# Shaping a minibinder against a plasmid stabilization protein

The target was a plasmid stabilization system protein from Nitrobacteraceae, or possibly one domain of it. Its binding site combined a strand near the N terminus, a short loop and a helical surface where hydrophobic side chains lay among charged ones.

Target sequence: MKIVYSRQAIADLLRAAEYYTLNASPTVARSIGRRIEDVIQRIATAPESAPRVSQRSKVRTVVVIRYPFRIFYRIQLGQIEILHIRHTSRRPPGPEE

Starting minibinder, 94 residues: MLSKKEKKELEKKVKKDYKKRLKLLEKRVKKLLEAGVSADIVLDFHDHFVQRHLEKKLPSKSKEYREAFLEVMKGYRKRFEKLAEEYEKKFAGQ

Predicted structure:
């Protein structure tokens, strides 16, 4: 099944790449990028196996194990659309959330 | 109908008009590739850039200018494919 990345998902990747390149190393950023993409490729092997974010949503979510990321996607028109790649533990809590 | 020379002059004008934006696009493509993302992601990023600018610029530009923009962006798409191949080789040894 073809995988497509939304504009927001690519922006999320770019932010992650910049953050880890500056705050850890280019090598760490590459390891995280490869792991995220490996998880996304595994979604394509069983795209309906991940839980929906709610019963009314077509959006499904997968945790990137051992890294602080969660991937949000949907199946639409025979394709897997990656919607968001969210960092789970570096975001401050706030009312705008 | 524009001549071949006139089309090339318009492409030069597009490159000049978009100089800063194209420089920034390529910088971001390189950052994605340095982070180990695949060529498919980079080409999706390129295609999103193209679509957004066509949508935001459509009423203000001639058909000929928009066609020149698309031709310029086809060249950049090939450039980013080549960059992705270079980065794959760079990291193949891990």
């Amino acid at each position: 099944m073809k995988i497509v990345y939304s504009r927001q998902a690519i922006a999320d990747l770019l932010r992650a790449a910049e953050y880890y390149t500056l705050n850890a190393s280019p090598t760490v950023a590459r390891s995280i990028g490869r792991r995220i993409e490996d998880v996304i490729q595994r979604i394509a092997t069983a795209p309906e196996s991940a839980p929906r974010v709610s019963q009314r949503s077509k959006v499904r979510t997968v945790v990137v194990i051992r890294y602080p990321f969660r991937i949000f996607y949907r199946i639409q028109l025979g394709q897997i659309e990656i919607l968001h790649i969210r960092h789970t533990s570096r975001r401050p809590p706030g009312p705008e959330e | 109908m524009l001549s071949k020379k006139e089309k090339k002059e318009l492409e030069k004008k597009v490159k000049k008009d978009y100089k800063k934006r194209l420089k920034l696009l390529e910088k971001r493509v390189k950052k994605l590739l340095e982070a180990g993302v695949s060529a498919d992601i980079v080409l999706d990023f390129h295609d999103h850039f193209v679509q957004r600018h066509l949508e935001k610029k459509l009423p203000s530009k001639s058909k000929e200018y928009r066609e020149a923009f698309l031709e310029v962006m086809k060249g950049y798409r090939k450039r980013f494919e080549k960059l992705a191949e270079e980065y794959e080789k760079k990291f193949a040894g891990q």

All structures and binding effects described here came from computation rather than experiment. Each variant was made from the best design so far, called the template, and compared with it.

## The binder's loop and the target's helices

The first substitution, V37F, in the loop between the binder's first two helices, scored far above the starting design. Valine had only grazed the target's E37, whereas phenylalanine lay against target residues L13 and G33. Glycine has no side chain, so the ring probably filled space over G33 that valine could not reach. This variant became the template.

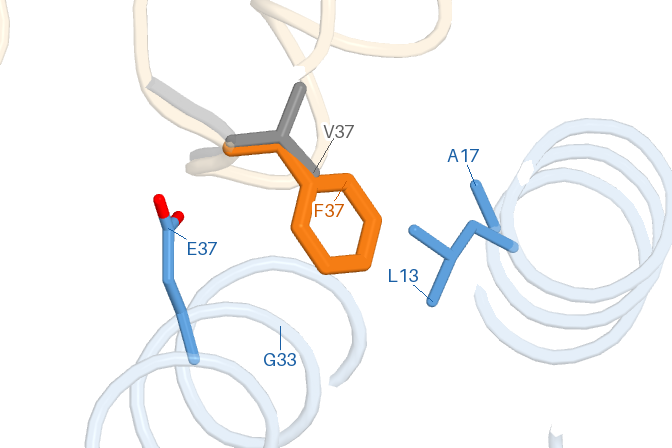
V37F near target L13, A17, G33 and E37, with the old side chain in gray, the new one in orange and target residues in blue. The close-ups each come from a single predicted structure, whose polar contacts are dashed; only those that persist from model to model count as bonds in the text.

Next door, S38K left computed binding about the same. Serine had formed both a backbone and a side-chain hydrogen bond to target E37. Lysine kept the backbone bond and rested against the glutamate. Elsewhere, binder D40 gained a hydrogen bond to target Y5, while binder I41 lost contact with E37. These changes may have balanced out, and serine stayed.

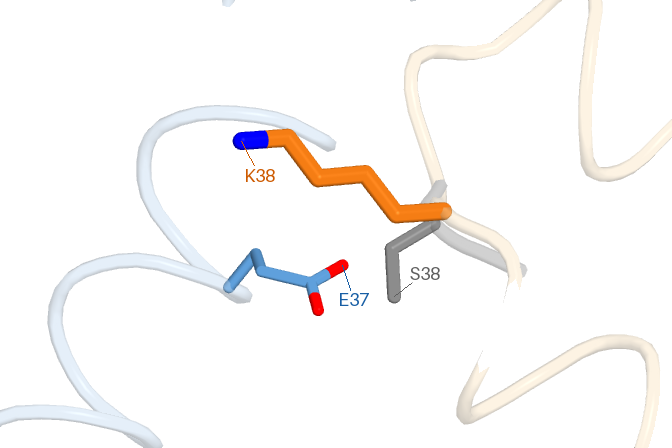
S38K beside target E37.

## The second helix and the target's N-terminal region

H48L, in the binder's second helix, made a poorer predicted binder. Histidine had hydrogen-bonded to the backbone of target Y5 and leaned on S6 and R7. Leucine, whose side chain cannot form hydrogen bonds, only brushed this region, and binder D44 also lost its bond to the Y5 backbone. The target's backbone seemed to need a polar partner here, and the template kept histidine.

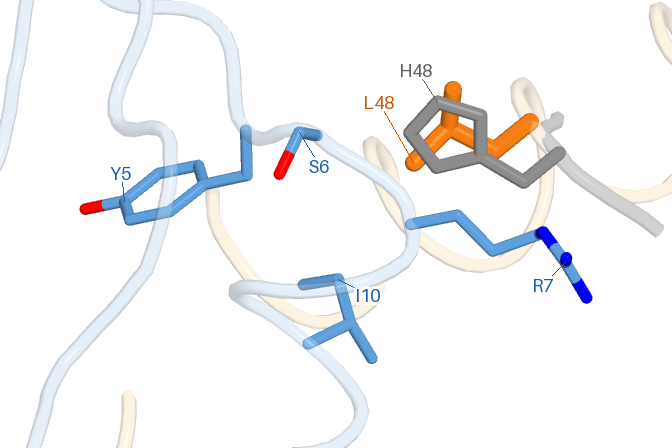
H48L with target Y5, S6, R7 and I10.

With F45Y, one turn earlier in that helix, computed binding went up. Both rings packed against target I10 and L14, so the contacts did not explain the gain. Tyrosine's hydroxyl may have suited a partly exposed edge of this hydrophobic patch. Y45 was carried forward.

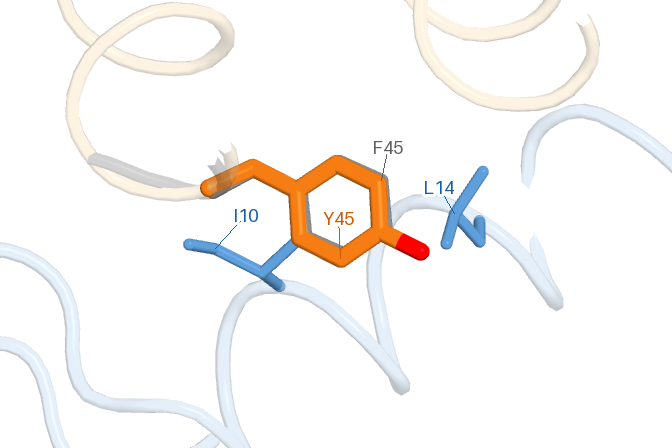
F45Y against target I10 and L14.

A variant pairing R52F in the second helix with F91L in the third scored below the template and was dropped. Binder R52 had been close to target R7, another positive charge. Phenylalanine removed that pairing but hardly reached R7. Binder L91 still met target R30, as F91 had, although binder Q94 lost its hydrogen bond to that arginine. This variant alone could not assign the loss to either substitution.

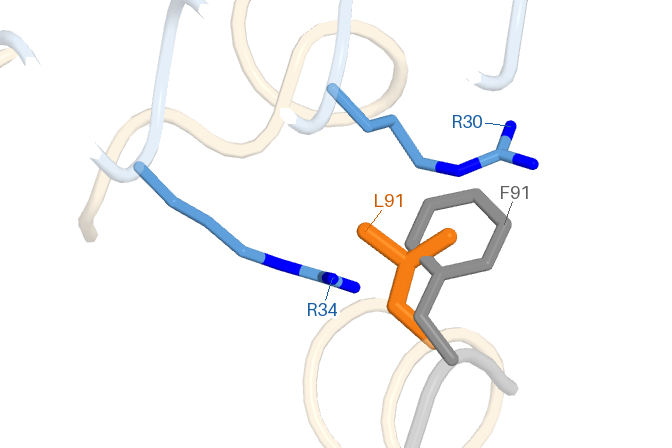
F91L with target R30 and R34.

## In and around the loop

Computed binding fell sharply with F37I. The binder's phenylalanine had covered target L13, G33 and I36, but the isoleucine variant could not be placed on the target with confidence, leaving no new contacts to interpret. This template may have relied on the ring to seat its loop, and F37 remained.

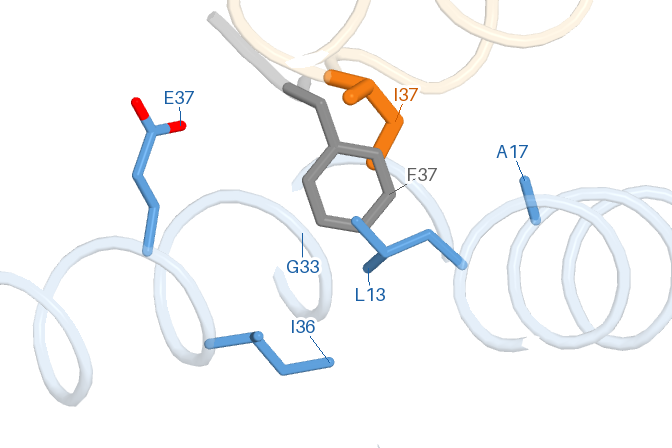
F37I near target L13, A17, G33, I36 and E37.

L32F, in the binder's first helix, was a poorer predicted binder and was set aside. Like leucine, phenylalanine touched target L13 and L14, but other contacts shifted. Binder F37 picked up target A17, while binder D44 lost its bond to the target's Y5 backbone and binder H48 came away from target R7. The extra bulk may have nudged the second helix out of place.

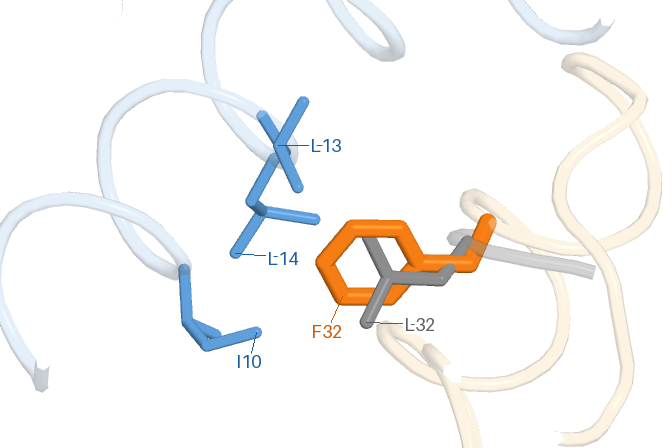
L32F with target I10, L13 and L14.

Back in the loop, S38A scored far below the template. Both of serine's hydrogen bonds to target E37 disappeared, alanine made little contact in their place, and binder I41 no longer rested on that glutamate. Lysine had been tolerated here while keeping the backbone bond, which suggested that a hold on E37 mattered more than serine itself. S38 was retained.

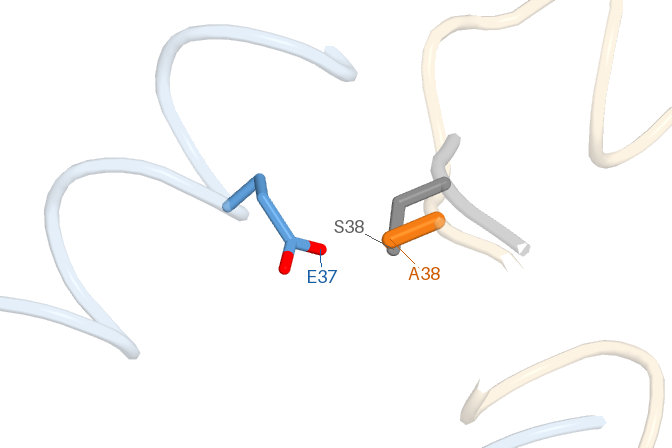
S38A beside target E37.

## The target's strand and its arginines

D44Q, in the second helix, raised computed binding and entered the template. Aspartate had lain against target Y5 and hydrogen-bonded to its backbone. Glutamine did both, added a bond to the backbone of target I3 and touched V4. Its longer side chain ends in an amide that can donate as well as accept hydrogen bonds, probably a better match for a strand's edge. Binder D40 also no longer sat near the like charge of target E37, which may have helped.

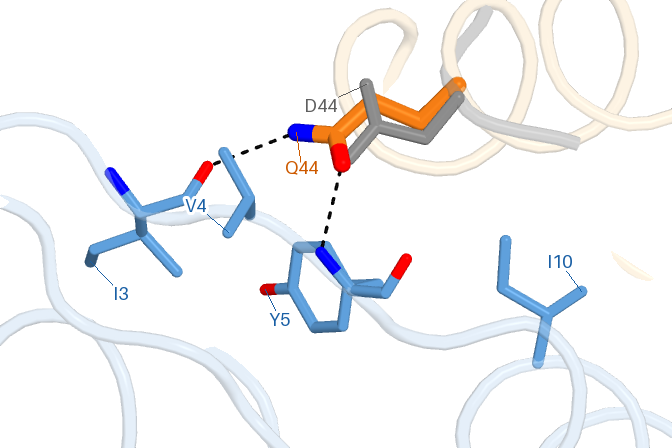
D44Q with target I3, V4, Y5 and I10.

Further along that helix, E55D scored about level with the template and was not adopted. Glutamate had formed a salt bridge with target R7, while the shorter aspartate found no lasting partner. The bridge apparently contributed little, as is common for charge pairs exposed to water.

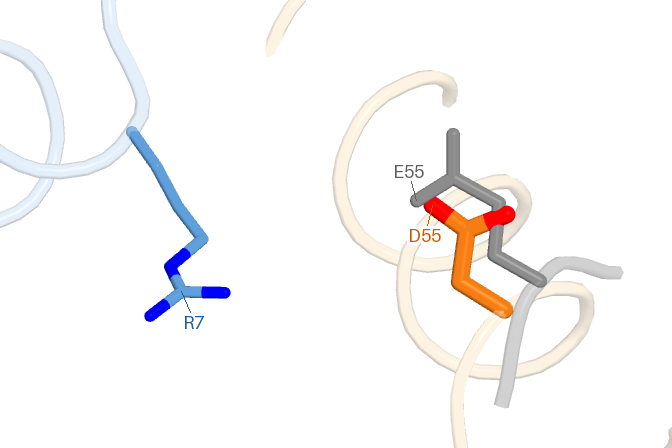
E55D near target R7.

On its own, F91L made no real difference to computed binding, so F91 stayed. Either side chain could rest on target R30 from the binder's third helix. This pointed to R52F, or the combination, as the cause of the earlier pair's decline, although the template had changed in between.

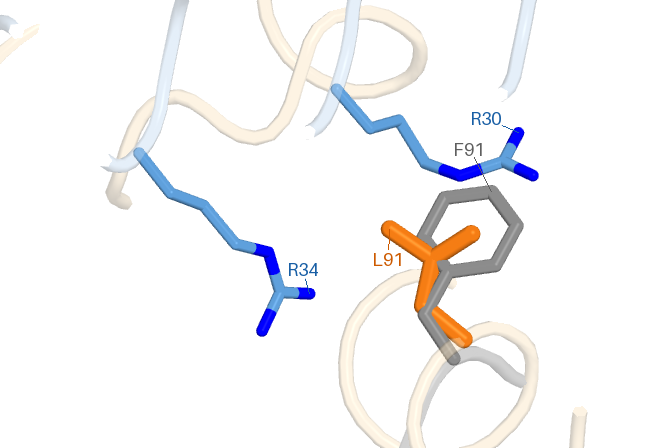
F91L beside target R30 and R34.

## The first helix and the binder's tail

K31H, in the first helix, was neither a better nor a poorer predicted binder. Lysine's salt bridge to target E18 gave way to a hydrogen bond from histidine, and both side chains lay against the glutamate. A full positive charge seemed dispensable here. The template was unchanged.

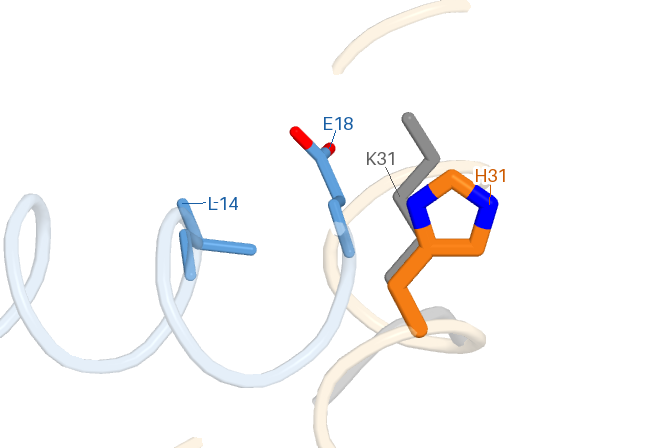
K31H with target L14 and E18.

Together, K31L and A35S scored above the template, and both were carried forward. Binder L31 gave up the salt bridge but packed against target A17 as well as E18. One turn along, binder S35 kept alanine's contact with A17 and also reached target A29. Broader coverage of these small alanines may have outweighed the lost charge pair, but neither substitution could be credited separately.

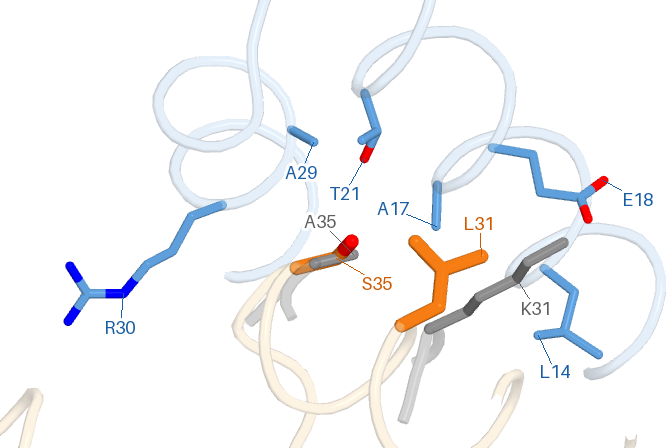
K31L and A35S among target L14, A17, E18, T21, A29 and R30.

At the binder's C terminus, Q94E left computed binding essentially unchanged and was not kept. Glutamine had only skimmed target R30 and R34, whereas glutamate formed salt bridges with both. The cost of shedding water and restraining a mobile chain end may have cancelled the attraction.

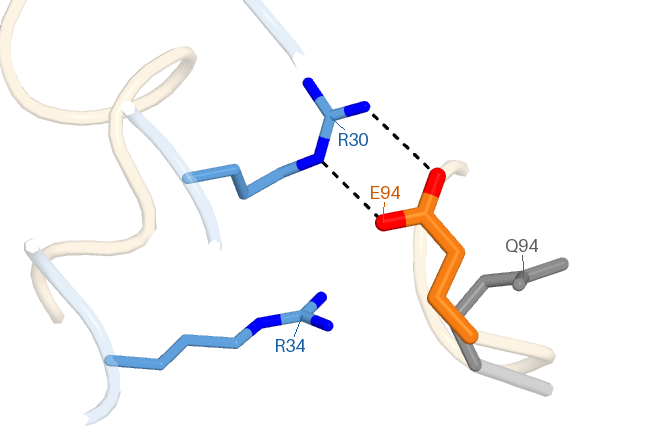
Q94E near target R30 and R34.

## The hydrophobic patch around target L13 and L14

I41R, in the second helix, gave a far poorer predicted binder. Isoleucine had fitted against target Y5, L13 and E37. Arginine still touched Y5 and formed a salt bridge with E37, but it lost L13. Added contacts from binder F37 to target E37 and from binder Q44 to target V4 did not compensate. Putting a charge into this largely hydrophobic spot was probably costly, and isoleucine stayed.

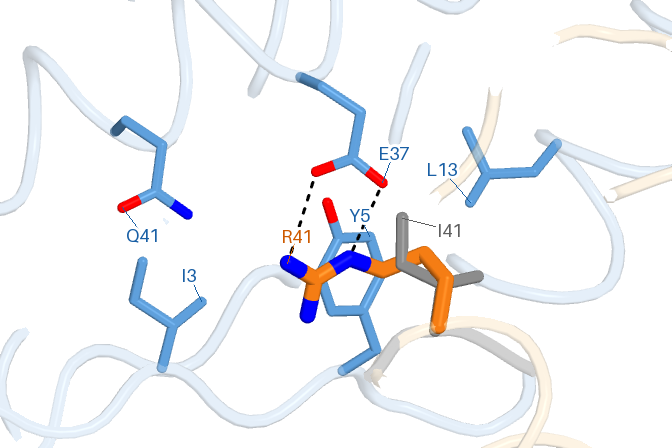
I41R with target I3, Y5, L13, E37 and Q41.

F37I was then tried on the current template, where it scored about the same. Of the ring's partners on the target, L13, G33 and I36, isoleucine held only G33, while binder Q44 gained contact with target V4. Since the earlier sharp drop with this substitution, the template had acquired D44Q, K31L and A35S, which together may have made it less dependent on the ring. F37 remained in place.

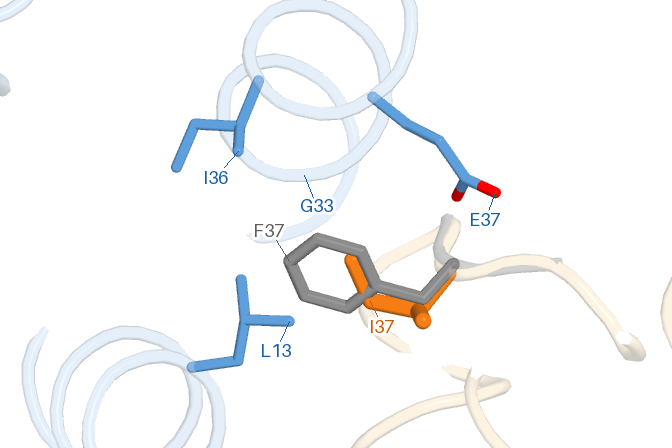
F37I with target L13, G33, I36 and E37.

Computed binding went down with L32G, and leucine was retained. It had spanned target L13 and L14, while glycine scarcely met L14. Binder F37 also traded target I36 for A17. Glycine probably left a gap and may have loosened the first helix. With phenylalanine also scoring lower, this position appeared to suit a medium-sized hydrophobic side chain.

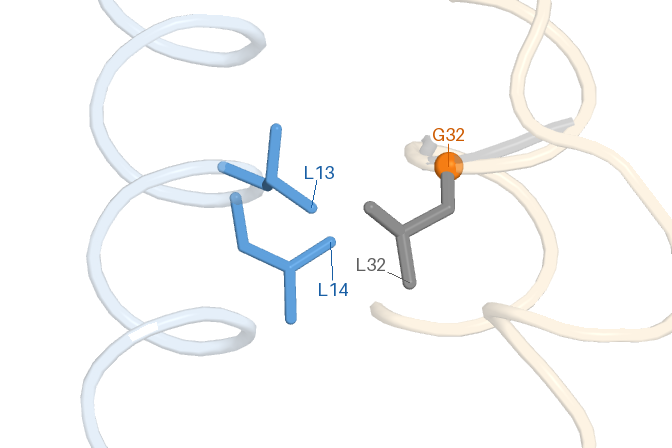
L32G beside target L13 and L14.

R28K, a turn earlier in the first helix, scored on a par with the template, which kept arginine. Both residues lay against target L14, suggesting that the hydrocarbon stem of either long side chain was enough.

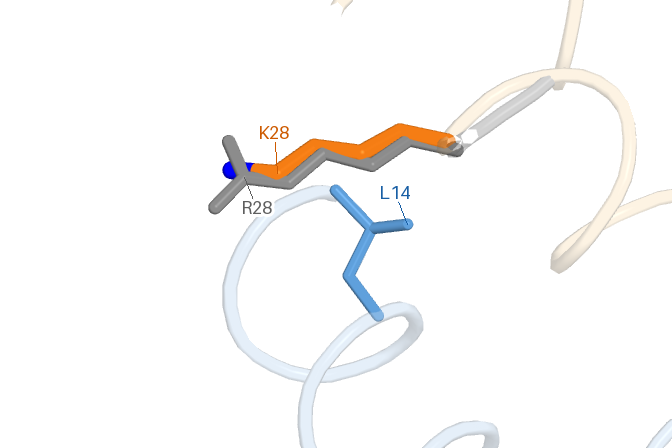
R28K against target L14.

With S35M, computed binding held about steady. The binder's serine had touched target A17 and A29, and methionine extended that reach to target A16, Y20, I32 and G33. Binder R28 gained a salt bridge with target E18, but binder L31 lost A17. The cost of ordering a flexible side chain and displacing a neighbor may have offset the wider contact. Serine stayed.

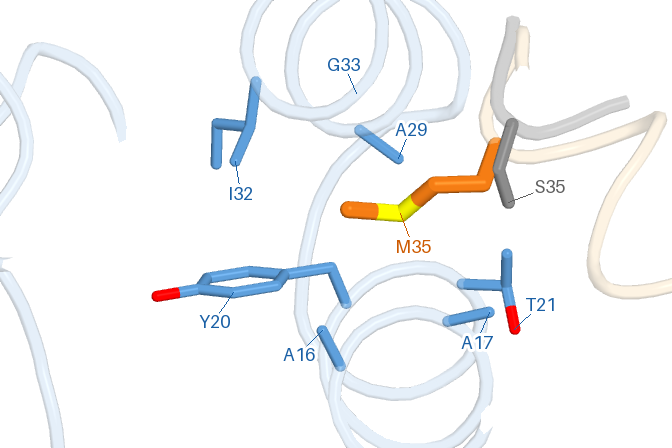
S35M among target A16, A17, Y20, T21, A29, I32 and G33.

## The interface as a whole

The best design carried K31L, A35S, V37F, D44Q and F45Y. It was a far better predicted binder than the starting design, and its interface was modelled with confidence.

Final sequence: MLSKKEKKELEKKVKKDYKKRLKLLEKRVKLLLESGFSADIVLQYHDHFVQRHLEKKLPSKSKEYREAFLEVMKGYRKRFEKLAEEYEKKFAGQ

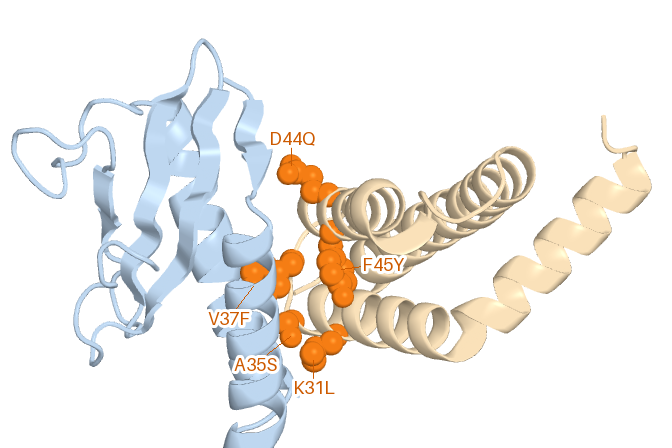
The final complex, with the target in pale blue, the binder in pale orange and side chains that differ from the start as orange spheres.

The predictions favored hydrophobic cover over the target's I10, L13, L14 and G33. On the binder, that meant leucine at 32, isoleucine at 41, tyrosine at 45 and phenylalanine at 37, although isoleucine matched that ring in a later template. Binder L31 and S35, favored as a pair, extended the interface across target A17 and A29.

Around this patch, the predictions favored hydrogen bonds, with binder Q44 and H48 meeting the backbone of the target's strand and binder position 38 holding target E37. Salt bridges from binder positions 55 and 94 made little difference, and positions 28, 35 and 91 tolerated alternatives. The changes to avoid for predicted binding were arginine at 41, alanine at 38, leucine at 48, the pairing of R52F with F91L, and either a bulky ring or glycine at 32.